Client: What is the starting design, and how does it sit on its target?

Consultant: It is a nanobody against a TIGR04540 family protein from Streptococcus. All the structures and binding effects here come from a prediction model, not from laboratory measurement.

Client: These are the sequences, numbered sequentially rather than by an antibody scheme.

Target: MSSIFDKYEYVAYPATVLTLTSELRVIIDDYREGKLDNREIEEIILFYANNNKEKLFDEDELNITVQRKLGKQRLNVLRNILKNNQK

Starting nanobody: QVQLVESGGGLVQAGGSLRLSCAASGSISSINIMGWYRQAPGKQRELVAAIFSKGNAIYADSVKGRFTISRDNAKNTVYLQMNSLKPGDTAVYYCNLGQLLSGKITSYWGQGTQVTVSS

In silico complex, binder last:
Amino acid sequence: MSSIFDKYEYVAYPATVLTLTSELRVIIDDYREGKLDNREIEEIILFYANNNKEKLFDEDELNITVQRKLGKQRLNVLRNILKNNQK
Amino acid sequence: QVQLVESGGGLVQAGGSLRLSCAASGSISSINIMGWYRQAPGKQRELVAAIFSKGNAIYADSVKGRFTISRDNAKNTVYLQMNSLKPGDTAVYYCNLGQLLSGKITSYWGQGTQVTVSS
Repeated sequence: MSSIFDKYEYVAYPATVLTLTSELRVIIDDYREGKLDNREIEEIILFYANNNKEKLFDEDELNITVQRKLGKQRLNVLRNILKNNQK
Repeated sequence: QVQLVESGGGLVQAGGSLRLSCAASGSISSINIMGWYRQAPGKQRELVAAIFSKGNAIYADSVKGRFTISRDNAKNTVYLQMNSLKPGDTAVYYCNLGQLLSGKITSYWGQGTQVTVSS
């Protein structure tokens, strides 16, 4: 039984903020192309937040380096995914 | 607020088995992940196994085939069945719940339970 990271060959434990951001760019692009559904991307983001918290967040906000390196378009996608979990 | 109650740690001989349990209570989102992490002295905490609310599981390579994670969503309880234990599995094992709730991602940790595997 493959994890979602094995299924799509994503790196589960990126070593740095930059490698995490590179994976996020690919993951978000795959989501936008329909390769991932909403549930799959939510699980990936939750796993990264739970296992790479210090790379992804500064307190309760996305790390500023992550924000800058993702860029406006991908950042908006990420923020919308996070909003959909408020219900 | 989430509270985690752990049980099941202890001393066991190599080749033996233990079962860890962790019950979660409080405000638990339908989008959550529960799991077990471990930390041996002088080492960084590492993931052992995690399971999403829908049942997908992730295992560290070092425990694949020996450990099984499962969950009972009705009880919000996660279990770790640890078989074929080795001295290298000796560590403090921590229960963890991560969830996305009210637009925030929050992580909760148990106090940890010692697992000691003697040779």

Consultant: The binder lies across a helical stretch of the target. Its I33, L47, F52 and I58 gather around the target's F47, with I33 also reaching L46. Binder N96 and S107 hydrogen-bond to target N50, and Y37 to N51. Each step edits the template, meaning the best design so far.

Client: The first step is S53T, in CDR2. How does it fare?

Consultant: It ranks lower. Binder S53 has no steady target contact, yet with threonine the model cannot place the nanobody reliably. The contacts don't explain why.

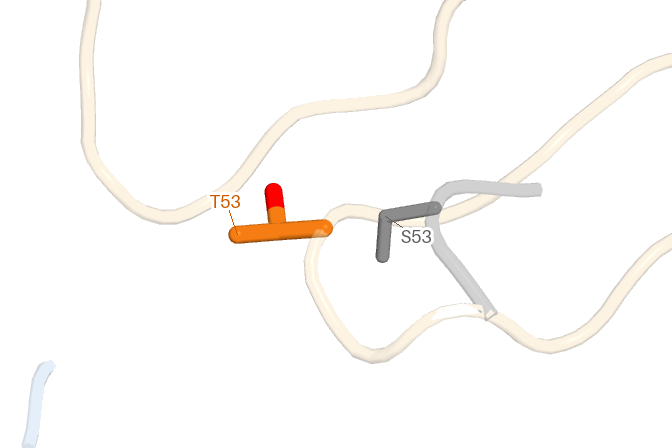
S53T, with no target residue near enough to draw; close-ups show old side chains gray, new ones orange and target residues blue. Throughout, dashed lines are the polar contacts of just the one model drawn; the text counts only contacts that most of the models share.

Client: What about its neighbour, K54G?

Consultant: That is predicted to diminish binding. The lysine rests against target R39, despite their shared positive charge. Glycine leaves the pose uncertain, perhaps because it removes that contact or loosens the loop.

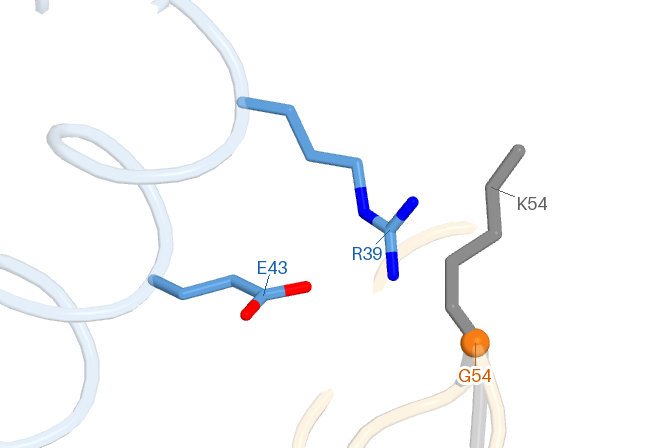
K54G overlaid on the earlier pose, with target R39 and E43.

Client: And N32L, in CDR1?

Consultant: The variant is less likely to bind, by the model. N32 only grazes target L46. Leucine could in principle offer it a hydrophobic partner, but no dependable pose emerges, so the cause is unclear.

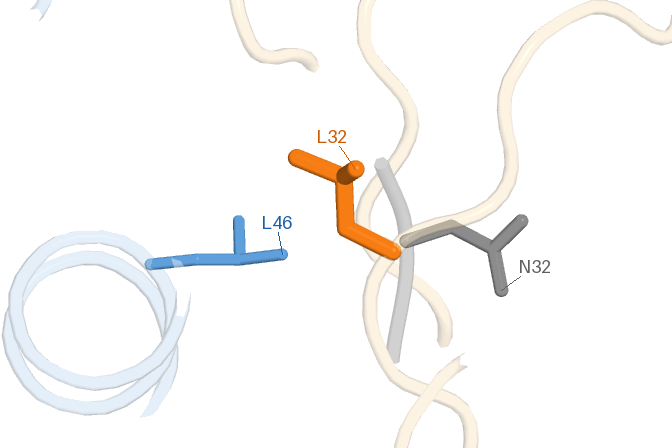
N32L overlaid on the earlier pose, with target L46.

Client: What does L100V do in CDR3?

Consultant: It ranks worse. L100 leans on target N85, and with valine the placement becomes doubtful. The shorter, branched side chain may fit that spot less well.

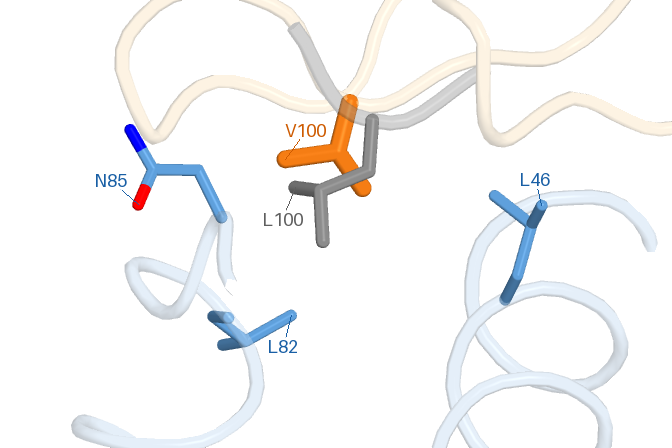
L100V with target L46, L82 and N85.

Client: Suppose S53T comes with S107N, in CDR3.

Consultant: The pair ranks far lower. S53 has no steady partner to lose, while S107 hydrogen-bonds to target N50. The variant has no reliable pose, so neither new residue's contacts can be read.

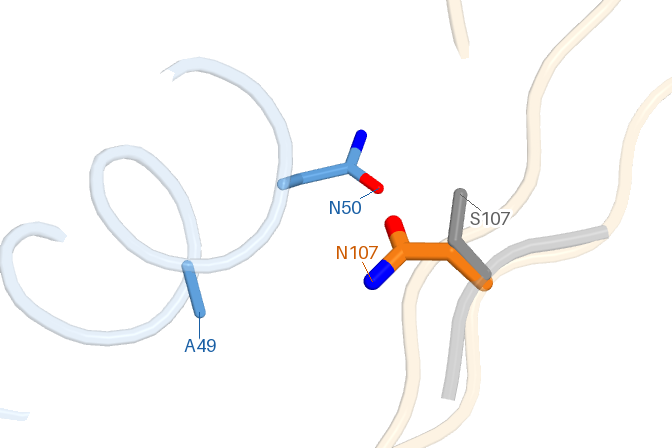
S107N overlaid on the earlier pose, with target A49 and N50.

Client: How about G98R, also in CDR3?

Consultant: It is expected to reduce affinity sharply. G98 just brushes target L46 and N50, and with arginine the model finds no convincing placement. A long, charged side chain probably lacks room there.

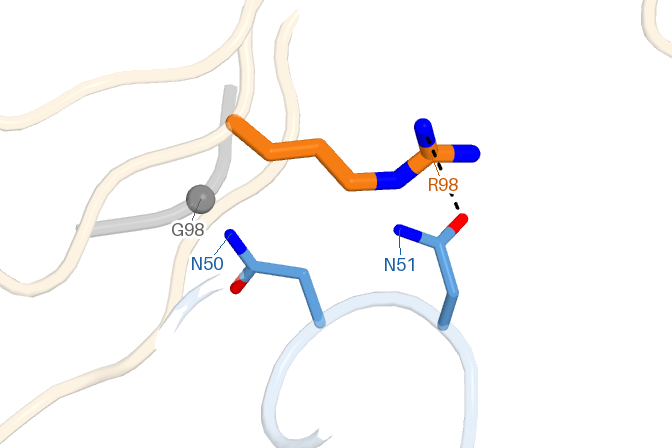
G98R with target N50 and N51.

Client: And N56G, in CDR2, together with S107N?

Consultant: They rank about level with the template, still the starting design. Binder position 56 gives up its hydrogen bond to target E43 and only skims S2 and S3, while N107 keeps the bond to N50. Elsewhere, binder I31 gains contact with target E42, and I105 with L46. Gains and losses may cancel.

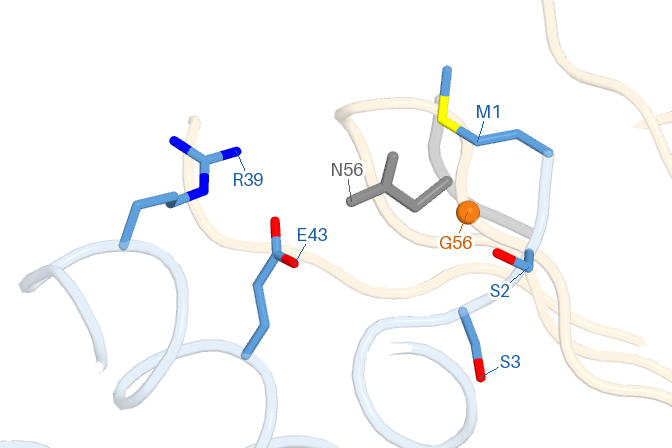
N56G with target M1, S2, S3, R39 and E43.

Client: What happens with G98A?

Consultant: It ranks higher and becomes the template. Where glycine hardly meets target L46 and N50, alanine sits against both. Binder I31 also picks up E42, and I105 picks up L46. A methyl group seems to fill a small gap that cannot accommodate arginine.

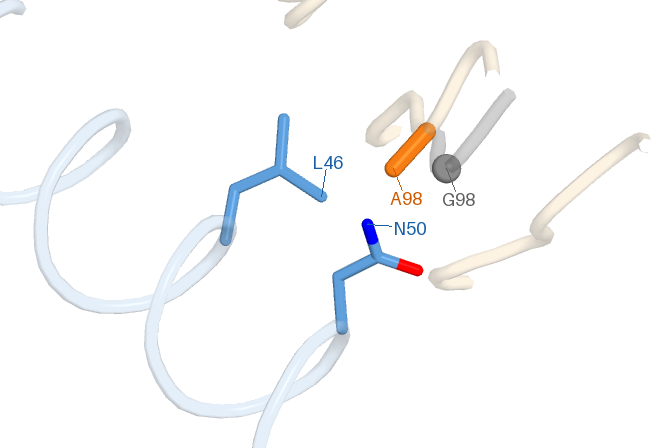
G98A with target L46 and N50.

Client: With A98 in place, what does K54D do?

Consultant: Predicted binding is about unchanged, so the edit isn't kept. Lysine lies near the target's positive R39, whereas aspartate lies near its negative E43. Reversing the charge appears to trade one repulsion for another.

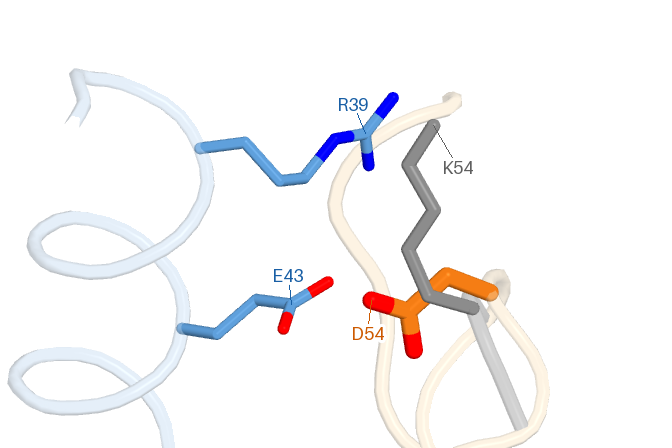
K54D with target R39 and E43.

Client: And S53T on this template?

Consultant: It ranks much the same, and serine stays. Binder S53 now hydrogen-bonds to target R39 and E43, while threonine keeps only the R39 bond. The same edit hurts the starting design, so its effect evidently depends on the surrounding sequence.

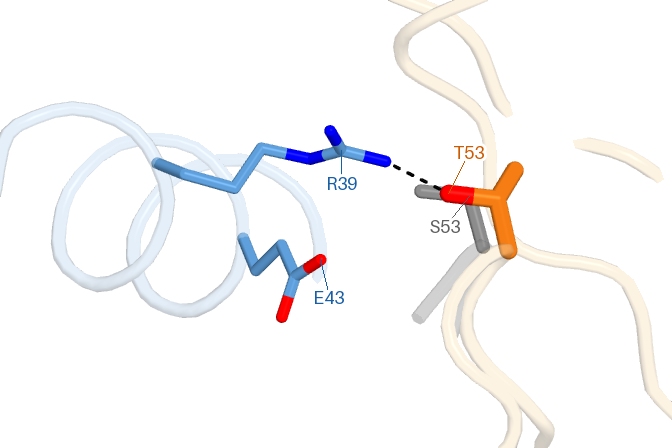
S53T with target R39 and E43.

Client: What about N56G without a partner edit?

Consultant: It is predicted to boost binding, and it joins A98 in the template. Here N56 has no bond to E43 to lose and merely brushes the target's first few residues, much as glycine does. The gains are nearby: binder F52 meets target F5, and A57 forms a backbone-to-backbone hydrogen bond with M1. Removing the side chain may let CDR2 settle against the target's N-terminus.

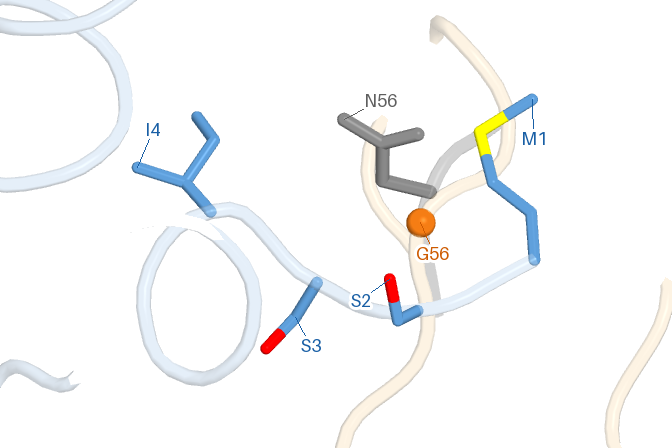
N56G with target M1, S2, S3 and I4.

Client: Next come I31V, in CDR1, and K54N.

Consultant: Together they rank better, and both are carried forward. Valine keeps isoleucine's contacts with target R39 and E42, while position 54 leaves R39 and faintly touches M1. Binder S30 gains a hydrogen bond to R39 as S53 loses one, and F52 reaches target I4. A neutral residue may suit this region of mixed charge, but neither edit can be credited alone.

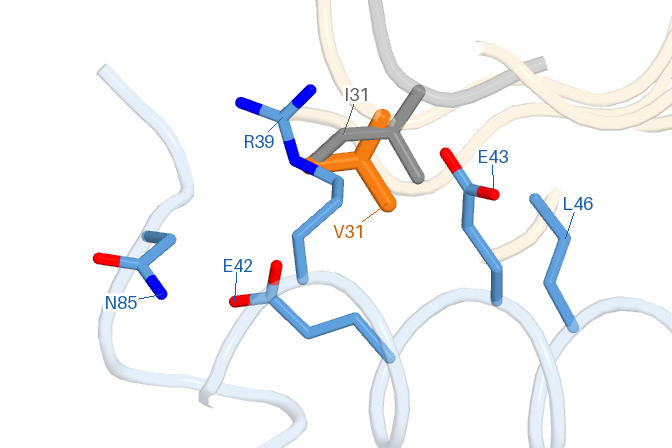
I31V with target R39, E42, E43, L46 and N85.

Client: How do L100I and G103N fare in CDR3?

Consultant: That variant is less likely to bind, by the model. I100 keeps leucine's contacts with target E42 and L82 and adds L46 and N85, including a backbone hydrogen bond to N85. N103 rests on K83, where glycine only grazed L82. However, binder S30 loses a hydrogen bond to R39, and A98 loses contact with N50. Those losses may outweigh the additions.

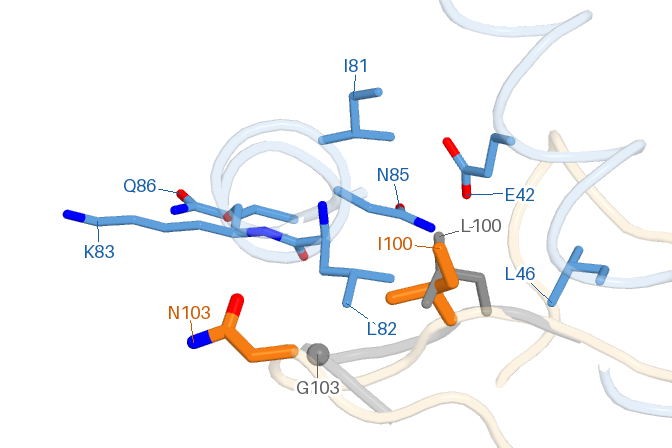
L100I and G103N with target residues including E42, L46, L82, K83 and N85.

Client: What about N96S with L101I, in the same loop?

Consultant: The combination is expected to reduce affinity. N96 hydrogen-bonds to target N50, which the shorter serine scarcely reaches. Position 101 stays marginal, shifting from K87 to N85. Binder S30 and V31 lose contacts with R39, and A98 with L46, though A50 gains F47 and S53 regains R39. The missing N50 bond is a plausible cause, but the edits aren't separated.

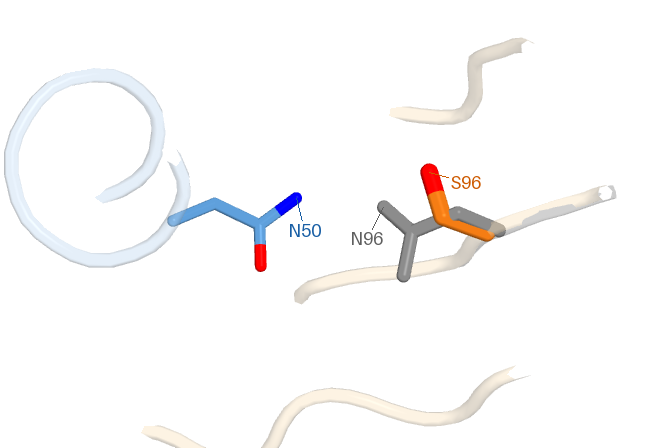
N96S with target N50.

Client: And A98Q?

Consultant: It ranks lower. Glutamine keeps alanine's contacts with target L46 and N50 and adds a hydrogen bond to the L46 backbone, while binder S102 gains a backbone bond with N85. But binder L47 and I58 both lose target Y13. The larger residue may tilt the nanobody, which fits the idea of a small gap at 98.

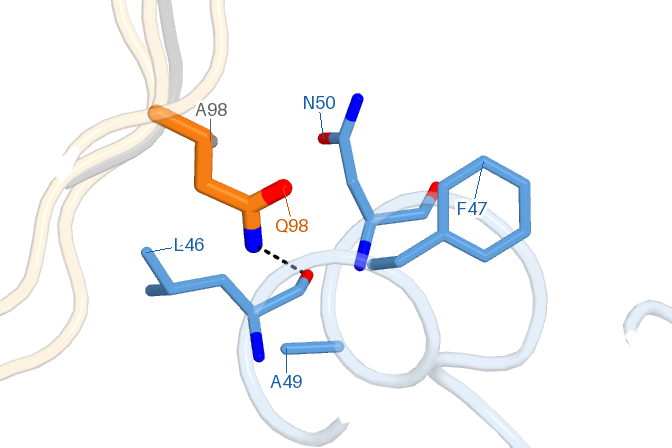
A98Q with target L46, F47, A49 and N50.

Client: What do I33L, in CDR1, and G56Y do together?

Consultant: They are predicted to diminish binding greatly. Leucine keeps target L46 and F47 but loses isoleucine's contact with E43. Tyrosine presses against S3 and I4, where glycine only skims the N-terminus. Binder F52 loses S3, and S30 loses its hydrogen bonds to R39. Bulk at 56, a different shape at 33, or both could be responsible.

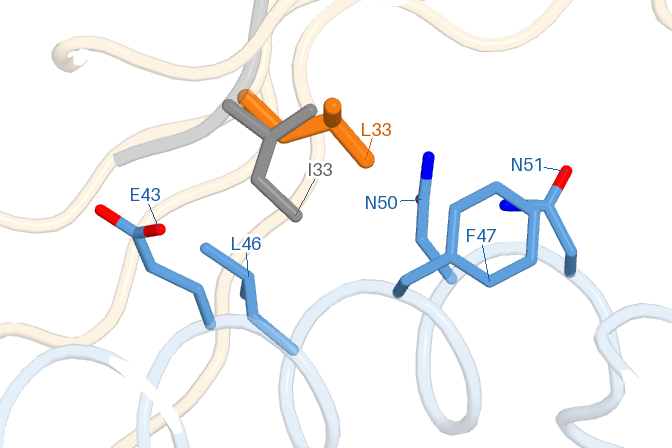
I33L with target E43, L46, F47, N50 and N51.

Client: And I33N?

Consultant: It ranks far worse. I33 nestles against target E43, L46 and F47, and with asparagine the model cannot settle on a pose. A polar amide probably makes a poor cover for the hydrophobic L46 and F47.

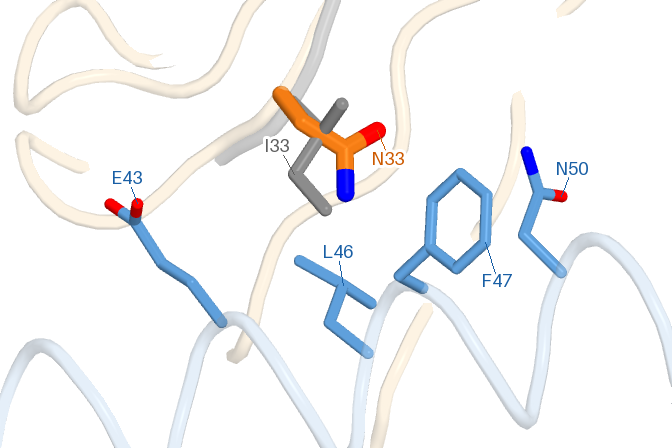
I33N overlaid on the earlier pose, with target E43, L46, F47 and N50.

Client: Which design is best overall?

Consultant: The one carrying I31V, K54N, N56G and G98A. It ranks far higher than the start, though its predicted interface is only moderately confident and real binding is unknown.

Final nanobody: QVQLVESGGGLVQAGGSLRLSCAASGSISSVNIMGWYRQAPGKQRELVAAIFSNGGAIYADSVKGRFTISRDNAKNTVYLQMNSLKPGDTAVYYCNLAQLLSGKITSYWGQGTQVTVSS

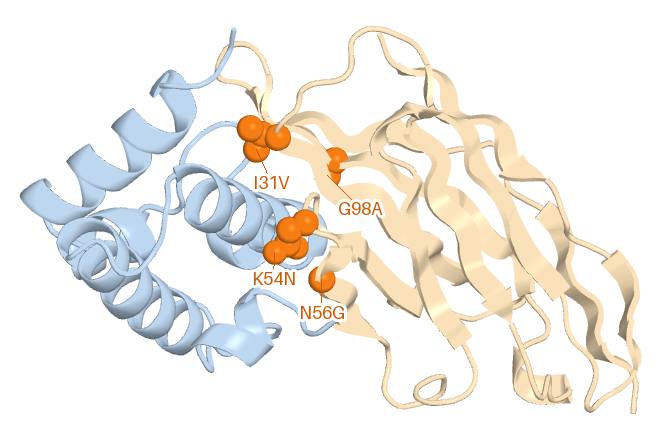
The final complex, with the target pale blue, the binder pale orange and side chains that differ from the start as orange spheres.

Client: So what does this target want from a binder?

Consultant: The predictions favor hydrophobic cover for target L46 and F47, supplied by binder I33, L47, F52, I58 and I105. Around that core they favor neutral hydrogen-bonding partners: binder Y37, N96 and S107 for target N50, S30 for R39, and S53 for E43. Two positions do best with small residues, alanine at 98 against L46 and N50, and glycine at 56 beside the target's N-terminus. V31 and N54 are supported only as a pair, and leucine remains the choice at 100.

The model argues against a polar residue like asparagine at 33, long side chains at 98 and glycine at 54, and sees no gain in reversing the charge at 54. Shortening N96 and adding bulk at 56 are suspect, though each appears only alongside another edit. Above all, avoid judging an edit by its new contacts alone, since they can come at the cost of established ones elsewhere.